The target is a NUDIX domain-containing protein from unclassified Pararhizobium.

Target sequence: MKLTRRQKFMQTAFLTVSRFSRGMTMGVRALVVDDSQKVLLVRHTYVNGWYFPGGAIDPGEHAFAAVERELSEEAGIGLTGPPRLLSVFQNAHASVRDHVVLFHCPDWTQKRAPDVPNREIAELGFFAQDDLPADISPGTTRRLEEWRSQIDVLPVW

Starting minibinder sequence: SFKWTADSAKYLRRQFKKLGEGFIKEVKDDIKENQDEDGDEKLQEAKEELAEMKKIFDAYLIKLVKASQ

Predicted starting complex, target first:
Amino acid sequence: MKLTRRQKFMQTAFLTVSRFSRGMTMGVRALVVDDSQKVLLVRHTYVNGWYFPGGAIDPGEHAFAAVERELSEEAGIGLTGPPRLLSVFQNAHASVRDHVVLFHCPDWTQKRAPDVPNREIAELGFFAQDDLPADISPGTTRRLEEWRSQIDVLPVW
Amino acid sequence: SFKWTADSAKYLRRQFKKLGEGFIKEVKDDIKENQDEDGDEKLQEAKEELAEMKKIFDAYLIKLVKASQ
């Protein structure tokens, strides 16, 4: 049976979902602090919790480019110096095949006010590290403790 | 086991957008090649069809992410 254009399109779209769940995946997260040492966090519209800004790396894209793109898209931030790699973690709570690259992004400027709320991002803000939102994700908390206290980084997010 | 996250959904929506651009390009190319008299109507119908498929796909992704919570 020959598929219609619509059927072929949707088949490809759902195959893309299946392939994503069965392959190795990698995302990036950005640690951004302001002059008051407040940390930038985002809250998405359809999941609970606060997270570092970030997202999955696109095909053909370097991780350093991905974190710059995500900061621009989610926060309206442009980098004025290179991201600094902190570590790579297995993101086991999402998938045994998923990894997260954490960057510290010390050199940045606010290019535009964030376009928030939008379909993806419900809220975004800079939070004092001793007054973090109650529903901050545990992985985010662990990374901030490691960063602030300069202690050994765990290999799992 | 695989757990769907906001990052998963955002990435897959971005891939869907790229596929959708190709879907529209194919329709435009066919209209030009066949010299269709009703090309504007066919293109509008394709855009509406893509919007419907996008809603189905988005709903599916949201279900996956919520089920993983």
């Amino acid at each position: 049976m020959k598929l219609t254009r619509r059927q072929k399109f949707m088949q490809t779209a759902f195959l893309t979902v299946s392939r994503f769940s069965r392959g190795m995946t990698m995302g990036v997260r950005a640690l951004v602090v302001d002059d008051s040492q407040k940390v930038l966090l985002v809250r998405h519209t359809y999941v609970n919790g606060w997270y570092f800004p970030g997202g999955a790396i696109d095909p053909g894209e370097h991780a350093f480019a991905a974190v710059e793109r995500e900061l621009s898209e989610e926060a309206g931030i442009g980098l004025t110096g290179p991201p600094r790699l902190l570590s790579v973690f297995q993101n086991a709570h999402a998938s045994v095949r998923d990894h997260v690259v954490l960057f510290h992004c010390p050199d940045w400027t606010q290019k535009r006010a964030p376009d928030v709320p939008n379909r993806e991002i419900a809220e975004l803000g800079f939070f004092a590290q001793d007054d973090l939102p109650a529903d901050i994700s545990p992985g985010t908390t662990r990374r901030l403790e490691e960063w602030r206290s300069q202690i050994d980084v765990l290999p799992v997010w | 086991s695989f757990k769907w996250t906001a990052d998963s959904a955002k990435y897959l929506r971005r891939q869907f957008k790229k596929l959708g651009e190709g879907f529209i390009k194919e329709v435009k190319d066919d209209i030009k090649e066949n010299q269709d008299e009703d090309g504007d109507e066919k293109l509008q119908e394709a855009k509406e069809e893509l919007a419907e498929m996008k809603k189905i796909f988005d709903a599916y992704l949201i279900k996956l992410v919520k089920a993983s919570q």

Nothing here was measured experimentally; structures and binding effects alike are computational predictions.

Trial 1. What does M53→D do in the binder's second helix?

Result: The variant performs about the same in silico, so the starting design remains the current lead. Methionine lies against target R6, F9 and M10, whereas aspartate keeps M10 and forms a salt bridge with R6. The charge pair may offset the lost packing.

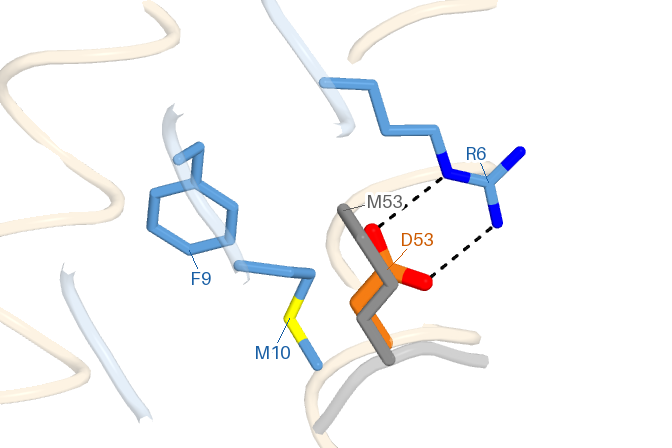
M53→D beside target R6, F9 and M10, with the old side chain gray, the new one orange and target residues blue. Dashes in these pictures mark polar contacts in a single prediction; the text goes by what most predictions agree on, which may be fewer bonds.

Trial 2. What if A9→R, F23→M, M53→D and F57→M are combined?

Result: This design outperforms the current lead in silico and replaces it. Binder R9 adds a hydrogen bond to target Y46, and binder D53 again pairs with target R6. Binder M23 trades target R5 for K8 while keeping F9, and binder M57 trades target V17 for M10 and F14 while keeping A13. No single mutation can take the credit.

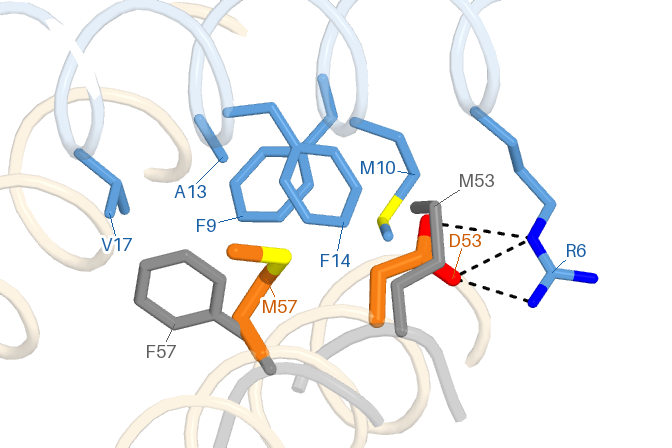
F57→M and M53→D with target R6, F9, M10, A13, F14 and V17.

Trial 3. How does the binder fare with K10→H, G20→M, M57→L and Y60→M?

Result: It is predicted to bind far more weakly, and the mutations are dropped. The variant cannot be placed reliably on the target. Binder K10 normally pairs with target E70 and E74 and hydrogen-bonds to the G54 backbone. A shorter, mostly neutral histidine probably cannot do this, though the other mutations may contribute.

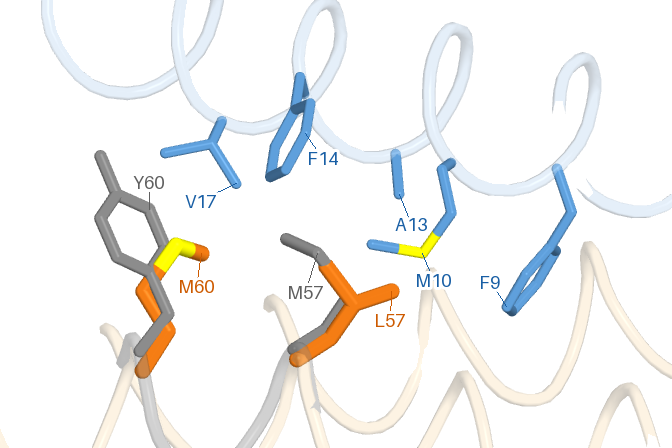
M57→L and Y60→M near target M10, A13 and F14.

Trial 4. What follows from K10→A with L19→R?

Result: The pair greatly underperforms in silico and is discarded. Its position on the target is uncertain, but alanine cannot make lysine's salt bridges, and arginine puts a charge where leucine rests against target F9 and T12. Either could be responsible.

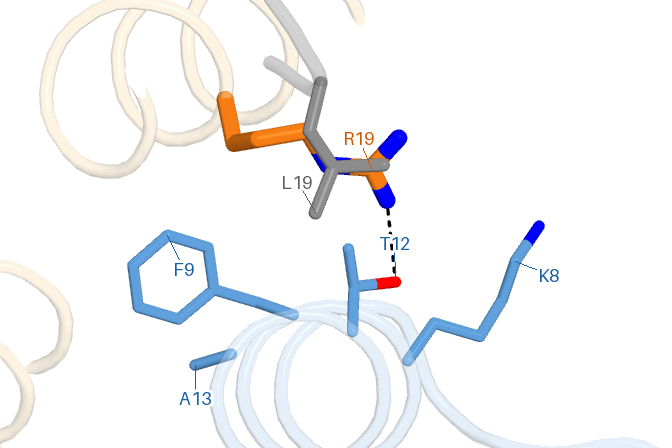
L19→R near target K8, F9, T12 and A13.

Trial 5. What is the effect of A6→V, at the start of the binder's first helix?

Result: The variant is predicted to bind more tightly and becomes the current lead. Alanine touches target H44 and Y46. Valine also reaches target V47, although a backbone hydrogen bond with Y46 disappears, and it seems to fill this site better. Nearby, binder R9 gains a salt bridge to target E120.

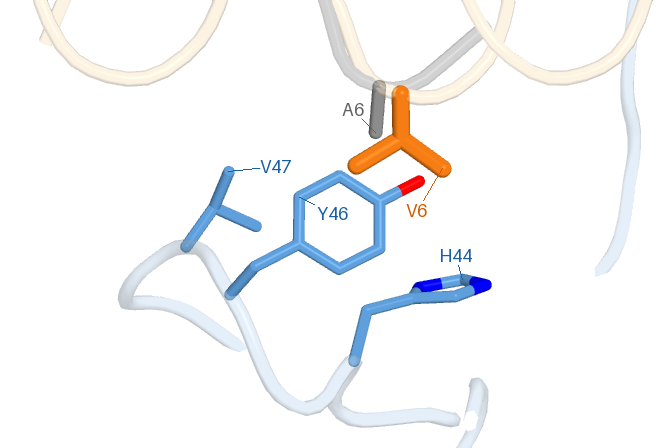
A6→V with target H44, Y46 and V47.

Trial 6. How do R13→V, R14→F, E49→A and E52→V act together?

Result: Predicted binding is far weaker, so the current lead stays. No dependable bound structure emerges. The mutations remove the charges that link binder R13 to target E120, binder R14 to target D58 and E70, and binder E49 to target R5. Hydrophobic side chains probably suit these charged partners poorly.

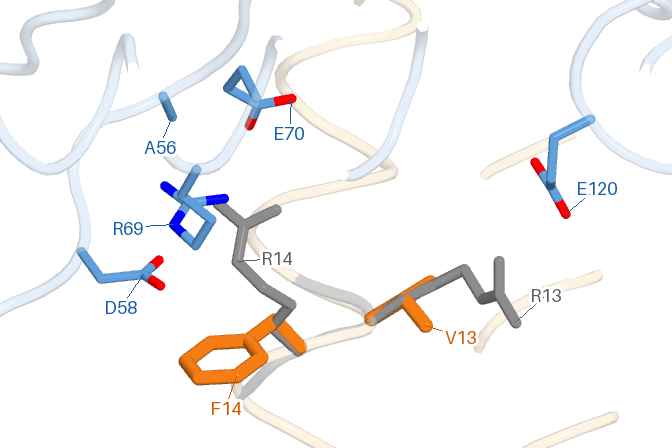
R14→F and R13→V, laid onto the earlier design's pose, with target A56, D58, R69, E70 and E120.

Trial 7. What happens with S1→H and D53→K?

Result: The design underperforms in silico and is set aside. Binder position 1 only grazes the target with either residue. Lysine at binder position 53 keeps target F9 and M10 but loses the salt bridge to R6, so a positive charge near that arginine is the likelier cause.

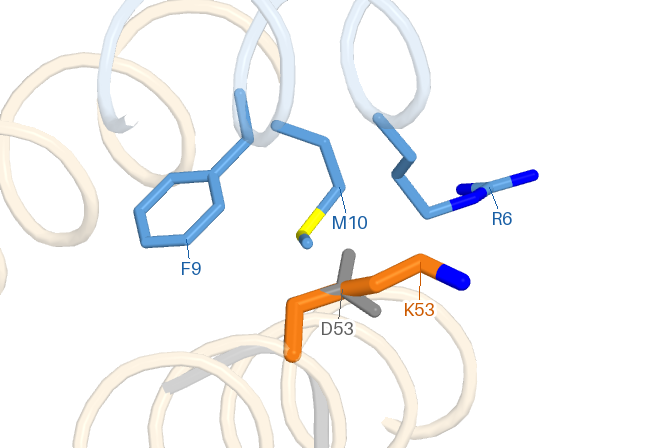
D53→K beside target R6, F9 and M10.

Trial 8. How does K18→R with K54→I compare?

Result: The pair outperforms the current lead in silico, and both mutations are carried forward. Binder K18 only brushes target D58, while arginine forms a salt bridge with it. Isoleucine keeps the contact with target F9, and binder I56 and I62 gain contacts with target M10 and Y46, respectively. Both charge pairing and packing may help.

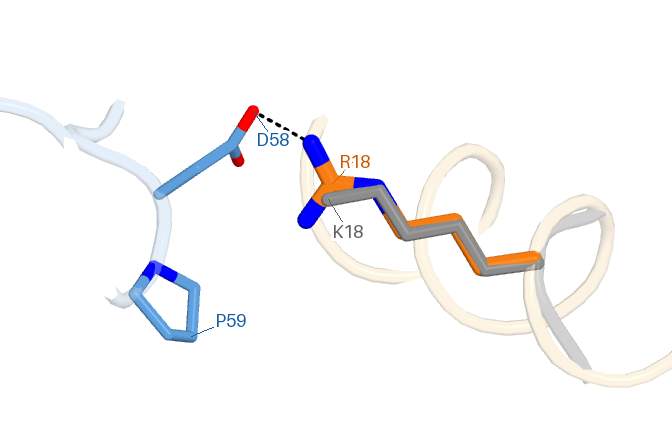
K18→R with target D58 and P59.

Trial 9. What do L12→W, V27→E, E49→D and I62→T do?

Result: The variant is predicted to bind much more weakly and is not kept. New salt bridges join binder E27 to target R5 and binder D49 to target R6, and threonine still touches target Y46. Tryptophan meets the same target residues as leucine, T16, V17 and F20, and may crowd them, but the contacts do not settle the cause.

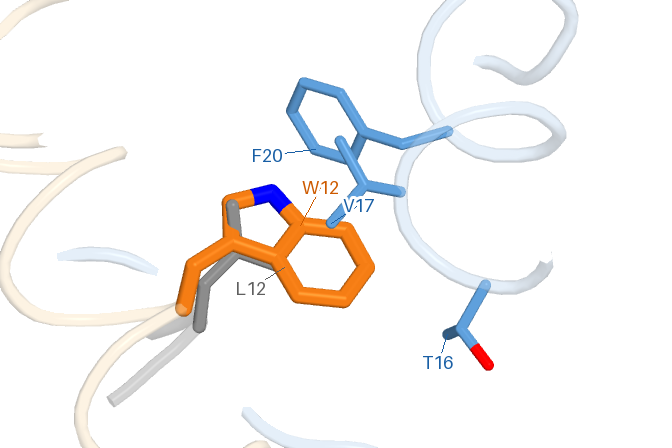
L12→W against target T16, V17 and F20.

Trial 10. What does R9→Y do on its own?

Result: Tyrosine underperforms by a wide margin in silico, so arginine stays. The ring lies against target Y46 and E120 but lacks arginine's hydrogen bond to the former and salt bridge to the latter. Packing alone appears insufficient here.

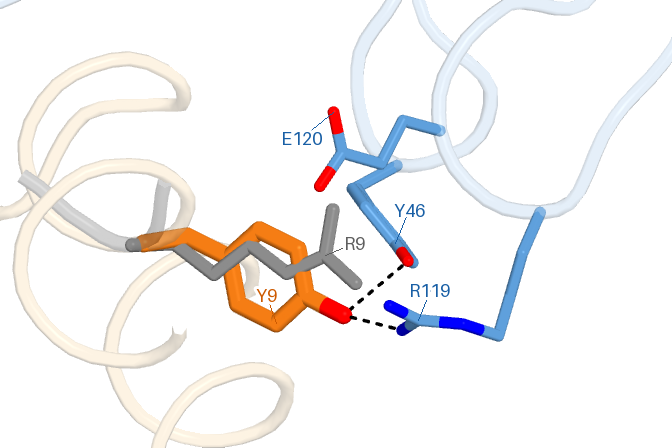
R9→Y near target Y46, R119 and E120.

Trial 11. What comes of V6→I with L50→F?

Result: Much weaker binding is predicted, and neither mutation is kept. Isoleucine adds target Y51 to valine's contacts, and phenylalanine keeps leucine's partners, target R5 and F9. However, binder F16 loses target F9, and binder E49 loses its salt bridge to target R5. Extra bulk at either site may disturb the fit.

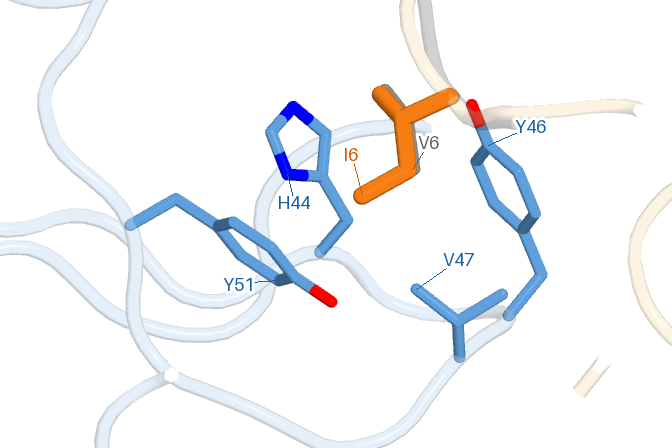
V6→I with target H44, Y46, V47 and Y51.

Trial 12. How does the binder respond to R9→K and A46→L?

Result: Predicted binding is about unchanged, and the current lead stands. Lysine keeps the salt bridge to target E120 without the hydrogen bond to Y46, and leucine touches target R5 as alanine does. Positive charge may therefore matter more than that hydrogen bond at binder position 9.

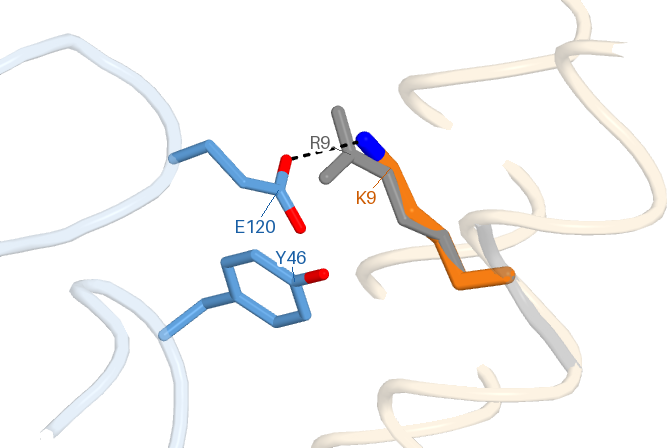
R9→K with target Y46 and E120.

Trial 13. What about R14→H together with Q15→H?

Result: This variant severely underperforms in silico and is dropped. How it would sit on the target is unclear. In the current lead, binder R14 pairs with target D58 and E70 and hydrogen-bonds to the A56 backbone, while binder Q15 hydrogen-bonds to target D58. Histidines probably lack the reach and charge to sustain this network.

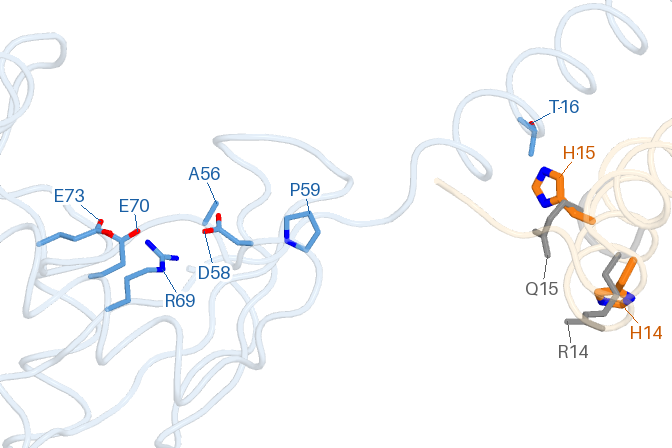
R14→H and Q15→H near target T16, A56, D58 and E70.

Trial 14. What is the effect of R9→E?

Result: The design is predicted to bind far more weakly, so arginine remains. Glutamate still hydrogen-bonds to target Y46 but pairs with target R119 instead of E120. Together with the tyrosine and lysine variants, this suggests a preference for positive charge facing target E120.

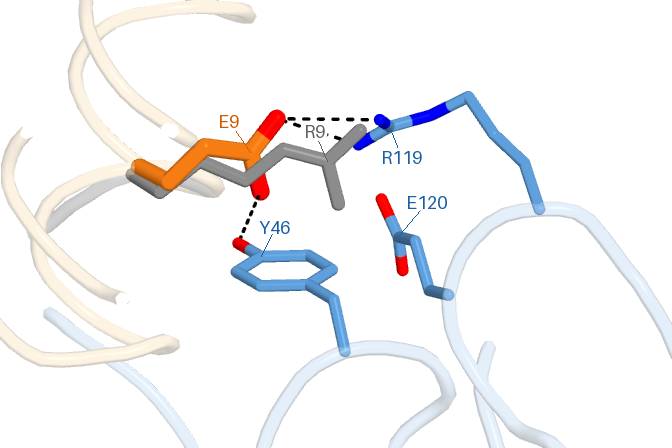
R9→E near target Y46, R119 and E120.

Trial 15. How does V6→M fare?

Result: In silico, methionine greatly underperforms valine, which is retained. Both touch target H44, Y46 and V47, but binder R9 now loses its hydrogen bond to target Y46. Given the alanine and isoleucine variants, the site appears best filled by something of valine's size.

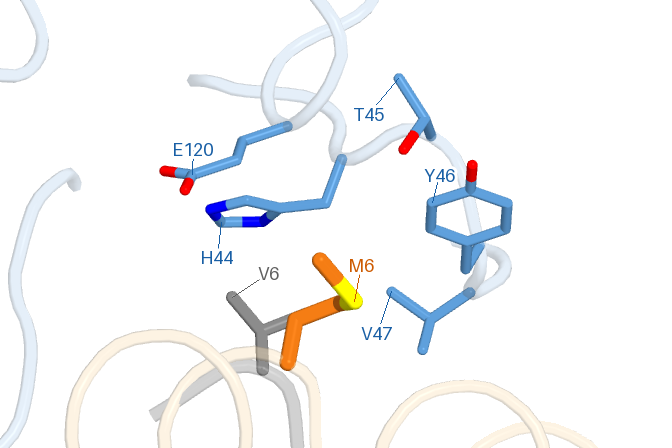
V6→M with target H44, T45, Y46, V47 and E120.

Trial 16. What happens with F2→Y, A46→G, E49→Q and L50→A?

Result: The combination is predicted to bind much more weakly, leaving the current lead in place. Tyrosine keeps phenylalanine's contacts with target F20, S21 and S95. Binder positions 46, 49 and 50 all let go of target R5, and position 50 also loses target F9. These losses are a plausible cause, though no mutation is isolated.

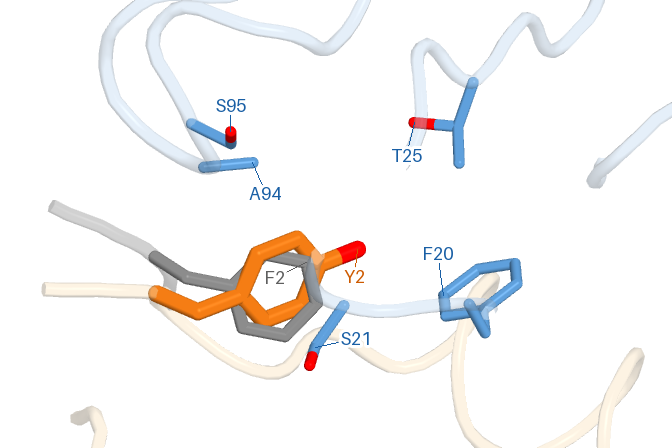
F2→Y near target F20, S21 and S95.

The best design overall comes from trial 8 and far outperforms the start in silico. It carries A6→V, A9→R, K18→R, F23→M, M53→D, K54→I and F57→M.

Final sequence: SFKWTVDSRKYLRRQFKRLGEGMIKEVKDDIKENQDEDGDEKLQEAKEELAEDIKIMDAYLIKLVKASQ

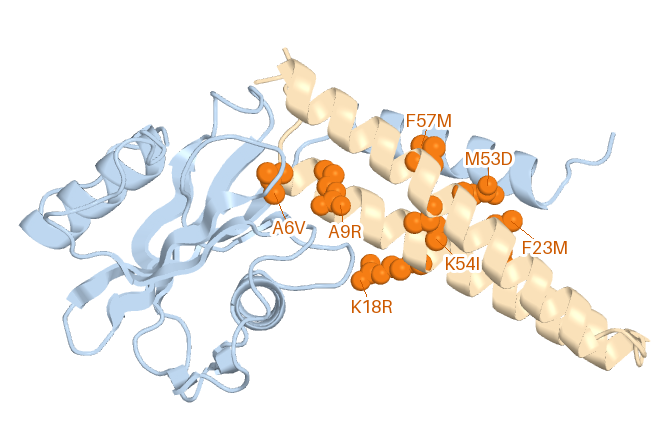
The final complex, with the target pale blue, the binder pale orange and side chains that differ from the start as orange spheres.

Against this target, the predictions favor a first helix that offers long, positive side chains to acidic residues: binder R9 to target E120, binder K10 to target E70 and E74, and binder R14 and R18 to target D58. Of these positions, only 9 is tested alone. They also favor valine at binder position 6, against target H44, Y46 and V47.

The target's hydrophobic face from F9 to F20 is covered by nonpolar binder residues, including F2, L12, F16, L19, M23, L50, I54 and M57. Acidic binder E49 and D53 meet target R5 and R6, although methionine does about as well at 53.

The predictions disfavor tyrosine or glutamate at binder position 9 and methionine at 6. Less certainly, because the mutations come in groups, they argue against replacing binder K10 or R14, adding bulk at 6, 12 or 50, placing positive charge at 19 or 53, and trimming the side chains around target R5.